# Mutations in a minibinder designed against ammonia monooxygenase

Target, ammonia monooxygenase: MSGFVRLSPVLERSGDKIFFECPGCQMLHGINVESDAYPRWTWNGSVDRPTFQPSVLVRYPWRLLASGEREQVTCHSFVTDGRIQFLDDCTHALAGQTVDLPELES

Starting binder: DLIEKIYEKALEIAKELKKKGKYGKYKLPKSLEYKDKDGKYTVYLKITPKFIKILISRYKNDTIIEYAFELNFKN

Computed backbone of the complex, before any changes:
Amino acid sequence: MSGFVRLSPVLERSGDKIFFECPGCQMLHGINVESDAYPRWTWNGSVDRPTFQPSVLVRYPWRLLASGEREQVTCHSFVTDGRIQFLDDCTHALAGQTVDLPELES
Amino acid sequence: DLIEKIYEKALEIAKELKKKGKYGKYKLPKSLEYKDKDGKYTVYLKITPKFIKILISRYKNDTIIEYAFELNFKN
Repeated sequence: MSGFVRLSPVLERSGDKIFFECPGCQMLHGINVESDAYPRWTWNGSVDRPTFQPSVLVRYPWRLLASGEREQVTCHSFVTDGRIQFLDDCTHALAGQTVDLPELES
Repeated sequence: DLIEKIYEKALEIAKELKKKGKYGKYKLPKSLEYKDKDGKYTVYLKITPKFIKILISRYKNDTIIEYAFELNFKN
């Protein structure tokens, strides 16, 4: 069992992955930036205003809702200079919008 | 049925942590990682007094494939 290490108000690390909160999914997204394993994202090294390349595509074949129902989610975004730009193929409410990365919970 | 097995084990661990008041975010150890022909699943927990969130994550090519579970507790 290992924990997470806070890097900034908007980023944290666990193992080889850097995590940010996605306001569209209301879940963390973790991306591999430092290993030679595939896939790997390029990071500008900024913990306060991160840029990751290429886009981040997350697909949830299902998420279990409190009702017992399941939903499929697609979240496709660019993270640039501390902002997250959601592409139009997102299935959540922030599709097509760009917002600041939210602060992680203390 | 593999995802359900992962979920049940992760929930057992998360409930024990919550009962002990060990709130926070966790990555489950490699000894509990699961594998199939499509890759290795990594499991993350977020535990607060109000909820347990479980995230089961893998890569498929350059796409992140995730299964998410949220249980809310009325206190």

All structures and binding effects described here were computed rather than measured, and may be mistaken.

## The binder's first and fifth strands

The first variant combined P29Y, in a binder loop, with Y67R, in the fifth strand, and ranked lower than the starting design. Pro29 had rested against target Met1, which the tyrosine only grazed. Arg67 still lay against target Pro61 and Trp62, although a charged side chain may suit these rings less well than an aromatic one. Either mutation could have been responsible.

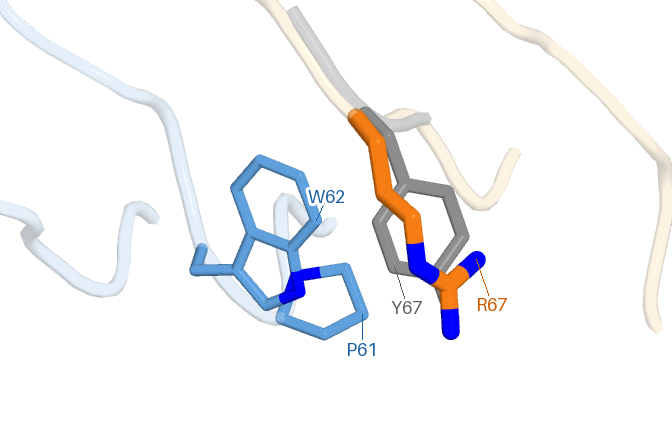
Y67R beside target Pro61 and Trp62, with the old side chain in gray, the new one in orange and target residues in blue. Each close-up shows one of several predicted models, with close polar atoms joined by dashes; the discussion ignores those that don't recur across predictions.

With K25H and K27R in the first strand and A68R in the fifth, predicted affinity was far lower. Originally, Lys25 had formed a salt bridge with target Glu12, Lys27 had made a backbone hydrogen bond with target Ser2, and Ala68 had sat against target Tyr60 and Arg63. The variant could not be placed reliably on the target, so a lost salt bridge or repulsion from target Arg63 remained conjecture.

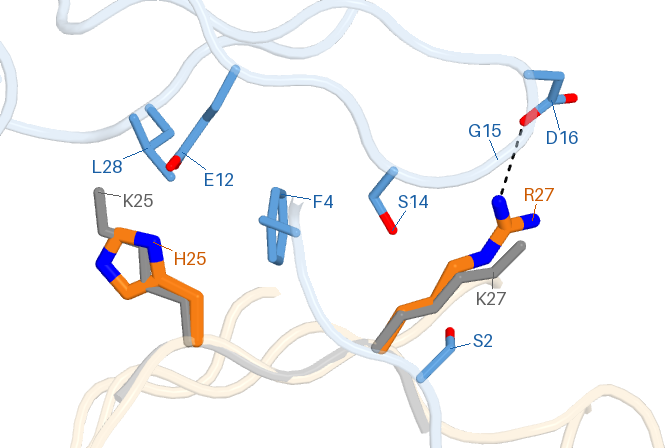
K25H and K27R with target residues including Ser2, Phe4, Glu12 and Leu28.

E70K, a charge reversal in the fifth strand, came out ahead in the prediction and became the current lead. Glu70 had only brushed target Leu64, and the lysine was similarly peripheral, near target Leu64 and Ala66. Elsewhere, binder Lys25 and Tyr59 gained hydrogen bonds to the backbones of target Glu105 and Asn32, respectively, and binder Lys53 met target Met27. The same contacts had appeared in the lower-ranked P29Y/Y67R variant, so they did not clearly explain the gain.

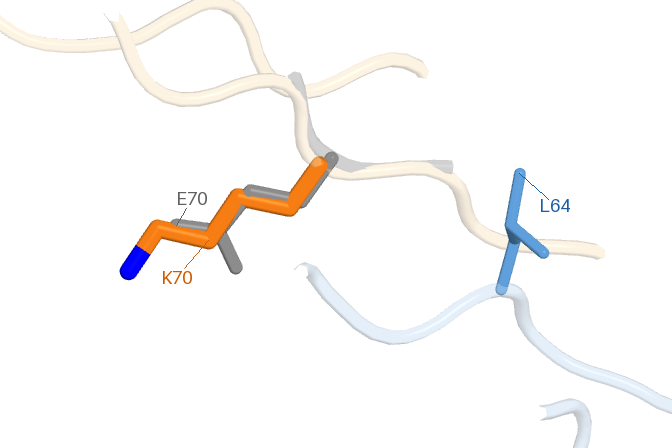
E70K beside target Leu64.

The combination of K27L, Y59I and A68Y was a far poorer predicted binder than the current lead. Leu27 and Tyr68 preserved their backbone hydrogen bonds to the target. In the fourth strand, Ile59 stayed against target Pro39 and Trp41 but gave up the tyrosine's contact with target Lys17 and, lacking a hydroxyl, its bond to Asn32. Binder Lys53 also disengaged from target Gln26 and Met27. Both the loss of Tyr59 and added bulk at position 68 were plausible causes.

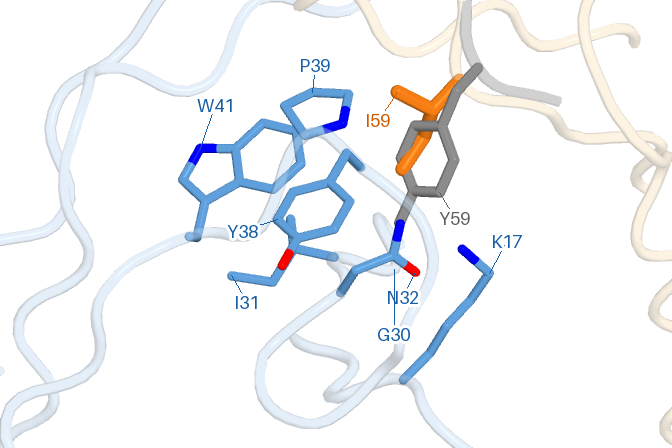
Y59I among target residues including Lys17, Asn32, Pro39 and Trp41.

When L55P in the fourth strand accompanied E66Q and Y67H in the fifth, the modelled interface deteriorated sharply. Pro55 lost the leucine's contact with target Met27, and His67 reached target Pro61 but no longer Trp62. Gln66 retained hydrogen bonds to target Arg59 and Tyr60, whereas binder Ala68 lost its backbone bond with target Leu64. Proline lacks an amide hydrogen and may have disturbed the binder's sheet, although its effect was not isolated.

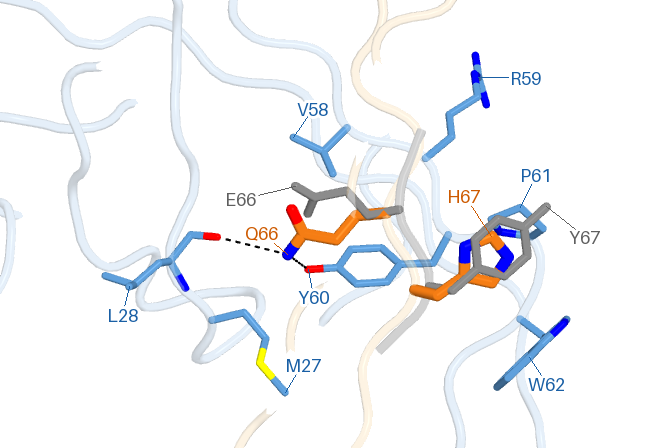
E66Q and Y67H with target residues including Arg59, Tyr60, Pro61 and Trp62.

Y67F alone left predicted affinity essentially unchanged and was not adopted. Phenylalanine covered target Pro61 and Trp62 as tyrosine had, suggesting that the ring provided the useful contact and the hydroxyl was dispensable.

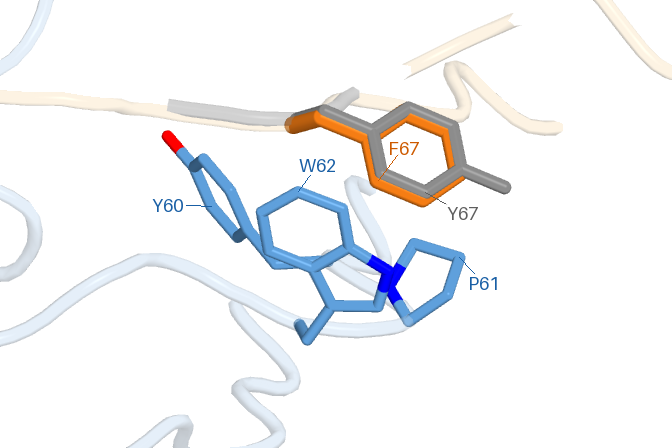
Y67F next to target Tyr60, Pro61 and Trp62.

A variant carrying A68G and K70N ranked about level with the current lead, which was retained. Gly68 kept the backbone bond with target Leu64 but lost alanine's contacts with target Met27, Tyr60 and Arg63, while Asn70 remained peripheral. Unless the mutations offset each other, neither the methyl group at 68 nor the positive charge at 70 was essential. The earlier benefit of E70K may therefore have come from removing glutamate.

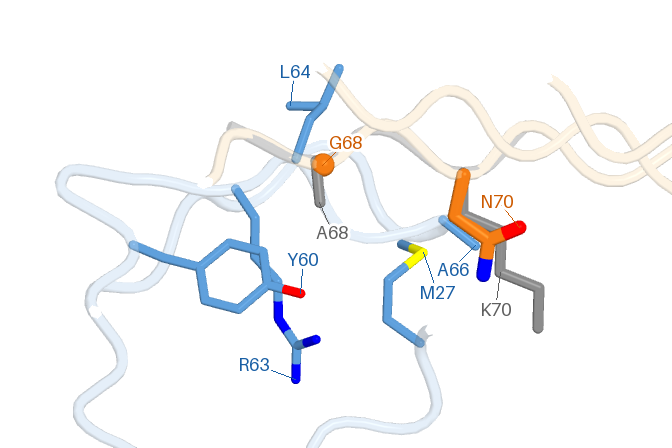
A68G and K70N with target Met27, Tyr60, Arg63, Leu64 and Ala66.

## The target's termini and the segment around Tyr60

The modelled interface improved with K46R in the third strand and E66S in the fifth, and both were carried forward. Arg46 kept the lysine's salt bridge to target Glu105, lay against that residue and added a hydrogen bond to the backbone of target Ser106, as its broad guanidinium group allows. Ser66 maintained backbone pairing with target Arg59 and contact with Tyr60, but lost glutamate's hydrogen bond to Tyr60 and contact with Val58. The contacts pointed toward arginine as the source of the gain, without excluding serine.

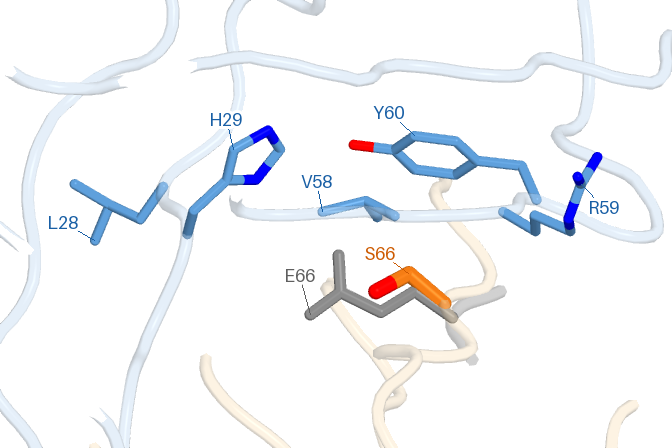
E66S near target residues including Val58, Arg59 and Tyr60.

A68P and N72I, both in the fifth strand, together ranked far below the new lead. Position 72 made no lasting contact with the target before or after. Pro68 still touched target Met27 and Tyr60 but lost Arg63 and the backbone hydrogen bond with Leu64. Because the glycine variant had kept that bond and was tolerated, disrupted strand pairing was the likeliest explanation. The salt bridge from binder Glu4 to target Arg70 also disappeared.

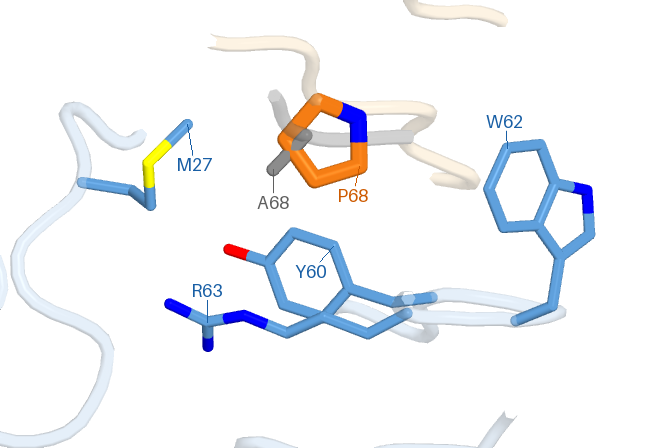
A68P with target Met27, Tyr60, Trp62 and Arg63.

The first-strand mutations K25N and Y26A gave lower predicted affinity. Asn25 replaced the salt bridge to target Glu12 with a hydrogen bond and no longer bonded to the backbone of target Glu105. Ala26 still touched target Met1, with less surface to offer than tyrosine. A new hydrogen bond to target Ser2 and removal of a positive charge near target Arg6 apparently did not compensate.

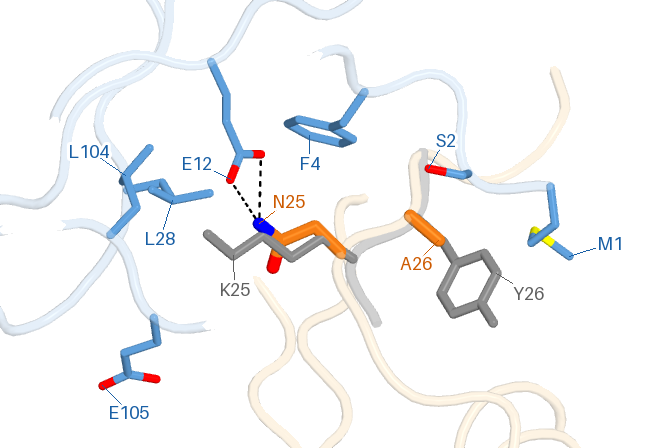
K25N and Y26A among target residues including Met1, Ser2, Phe4, Glu12 and Glu105.

Pairing I65W with Y67M in the fifth strand put the variant far behind in the prediction. Trp65 added target Arg59 to the Pro61 contact made by isoleucine, but Met67 retained only Pro61 and lost target Trp62. Binder Glu4, Pro29 and Leu55 also lost contacts. A flexible methionine may have been a poor substitute for the ring, though the bulky tryptophan could also have shifted the binder.

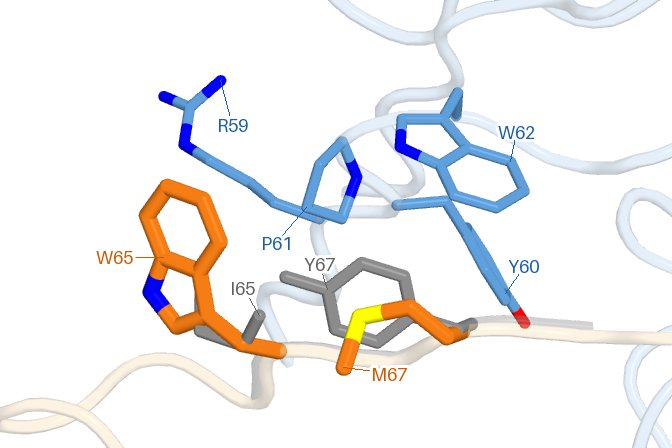
I65W and Y67M alongside target Arg59, Tyr60, Pro61 and Trp62.

Y67M, this time with Y26H, again produced a much poorer predicted binder. Met67 once more failed to reach target Trp62, as did binder Ile3, and His26 only skimmed target Met1, against which tyrosine had rested. Binder Tyr44 lost its hydrogen bond to target Lys17. The recurrence cast suspicion on Y67M, although it was never tested alone.

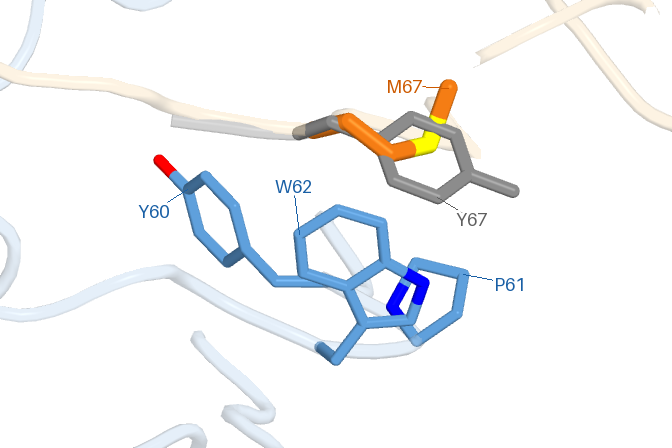
Y67M with target Tyr60, Pro61 and Trp62.

## The binder's loops, helix and sheet face

D62N, in the loop before the fifth strand, made no appreciable difference to the ranking and was not kept. Aspartate and asparagine each formed a hydrogen bond with target Tyr38, which suggested that this contact did not require a charge.

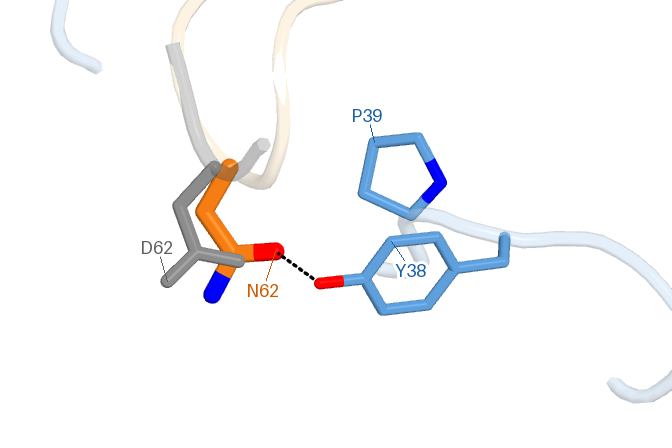
D62N beside target Tyr38 and Pro39.

Combining D1E, D62N and F69V yielded a better predicted binder, which became the current lead. The binder's first residue had no stable target contact in either form, and Asn62 now lay only loosely near target Tyr38, without the hydrogen bond. In the fifth strand, Val69 met target Trp62 and Leu64 as phenylalanine had, so a smaller hydrophobic group appeared sufficient. D62N alone had been neutral, implicating the other mutations or the combination, but the contacts did not explain the gain.

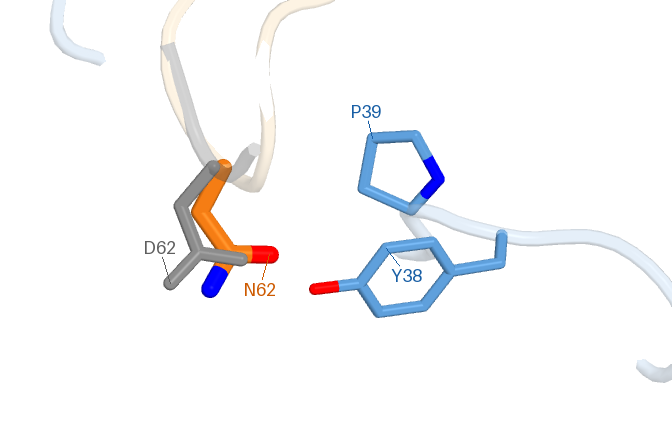
D62N, as part of the triple mutation, with target Tyr38 and Pro39.

E4S in the first helix, together with the reversion R46K, ranked lower. Ser4 could not replace the salt bridge from Glu4 to target Arg70. Lys46 still paired with target Glu105 but lost arginine's close packing there and its bond to target Ser106. This was consistent with a benefit from Arg46, although the two losses could not be separated.

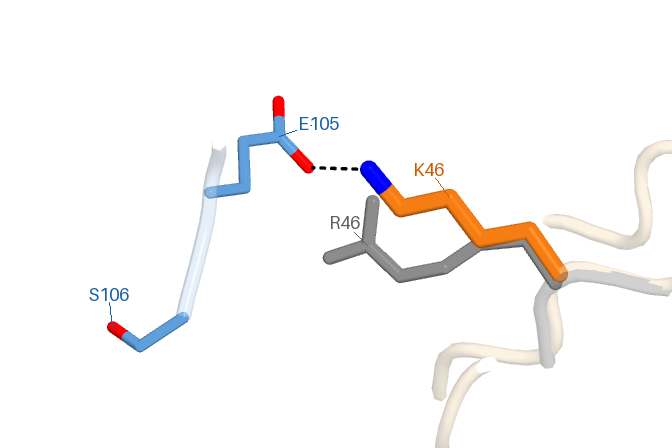
R46K with target Glu105 and Ser106.

For the single fourth-strand mutation K53N, predicted affinity was lower. Asparagine remained against target Met27 but lost the lysine's hydrogen bond to the backbone of target Gln26. Its shorter side chain probably could not span the distance, and the loss of charge may also have mattered.

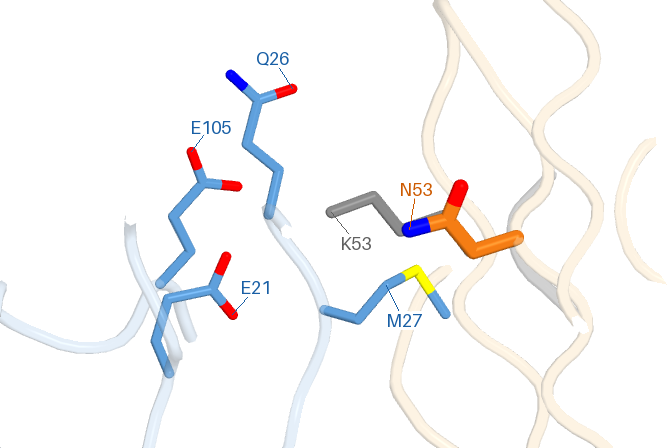
K53N among target Glu21, Gln26, Met27 and Glu105.

With L28Y in a loop, L55V in the fourth strand and I64F in the fifth, the modelled interface deteriorated. Phe64 kept isoleucine's contacts and added target Ile31 and Val56, while Val55 stayed against target Met27. However, binder Tyr28 and Pro29 came away from target Met1, and binder Lys27 lost its backbone bond with target Ser2. Loosening at the target's N-terminus may have outweighed any benefit from the added hydrophobic contact.

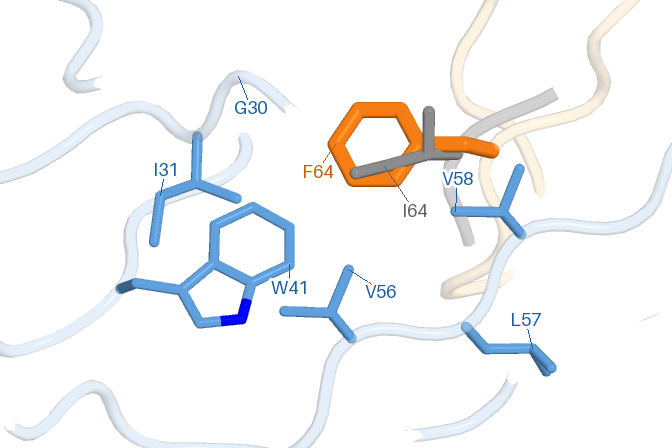
I64F with target residues including Ile31, Trp41, Val56 and Val58.

## The interface as a whole

The best design carried D1E, K46R, D62N, E66S, F69V and E70K. It ranked far higher than the starting binder, and its interface was predicted with confidence.

Best design: ELIEKIYEKALEIAKELKKKGKYGKYKLPKSLEYKDKDGKYTVYLRITPKFIKILISRYKNNTIISYAVKLNFKN

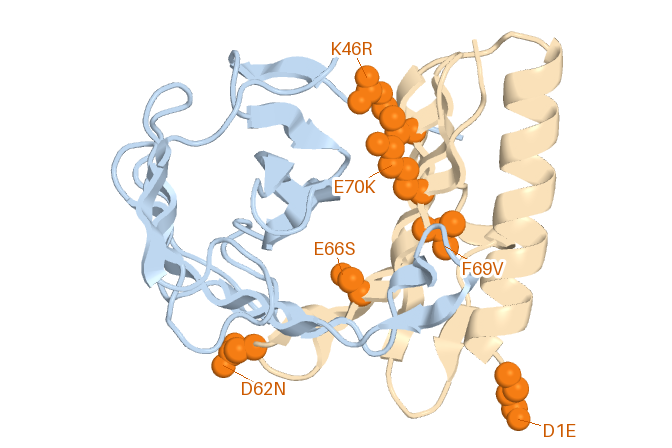
The whole final complex, with the target in pale blue, the binder in pale orange and side chains that differ from the start as orange spheres.

The predictions favored a binder strand whose backbone, at positions 64, 66 and 68, paired with target Leu57, Arg59 and Leu64. Along it, they favored tyrosine or phenylalanine at 67 against target Pro61 and Trp62, and a small residue such as alanine at 68. Isoleucines at 64 and 65 and valine at 69 supplied hydrophobic contact, and serine sufficed at 66.

Around this strand, the preferred designs used long, charged side chains: binder Lys25 to target Glu12, Arg46 to target Glu105 and Ser106, Lys53 to the backbone of target Gln26, and Glu4 to target Arg70. Of these, only Lys53 was tested in isolation. They also kept binder Tyr26, Leu28 and Pro29 around target Met1, Leu55 against target Met27, and Tyr59 against target Pro39 and Trp41.

Although the evidence came mostly from combined mutations, the predictions disfavored proline in the contacting strands, large residues at 68, arginine, histidine or methionine at 67, shortening of the lysines at 25 and 53, and changes that loosened the hold on the target's N-terminus.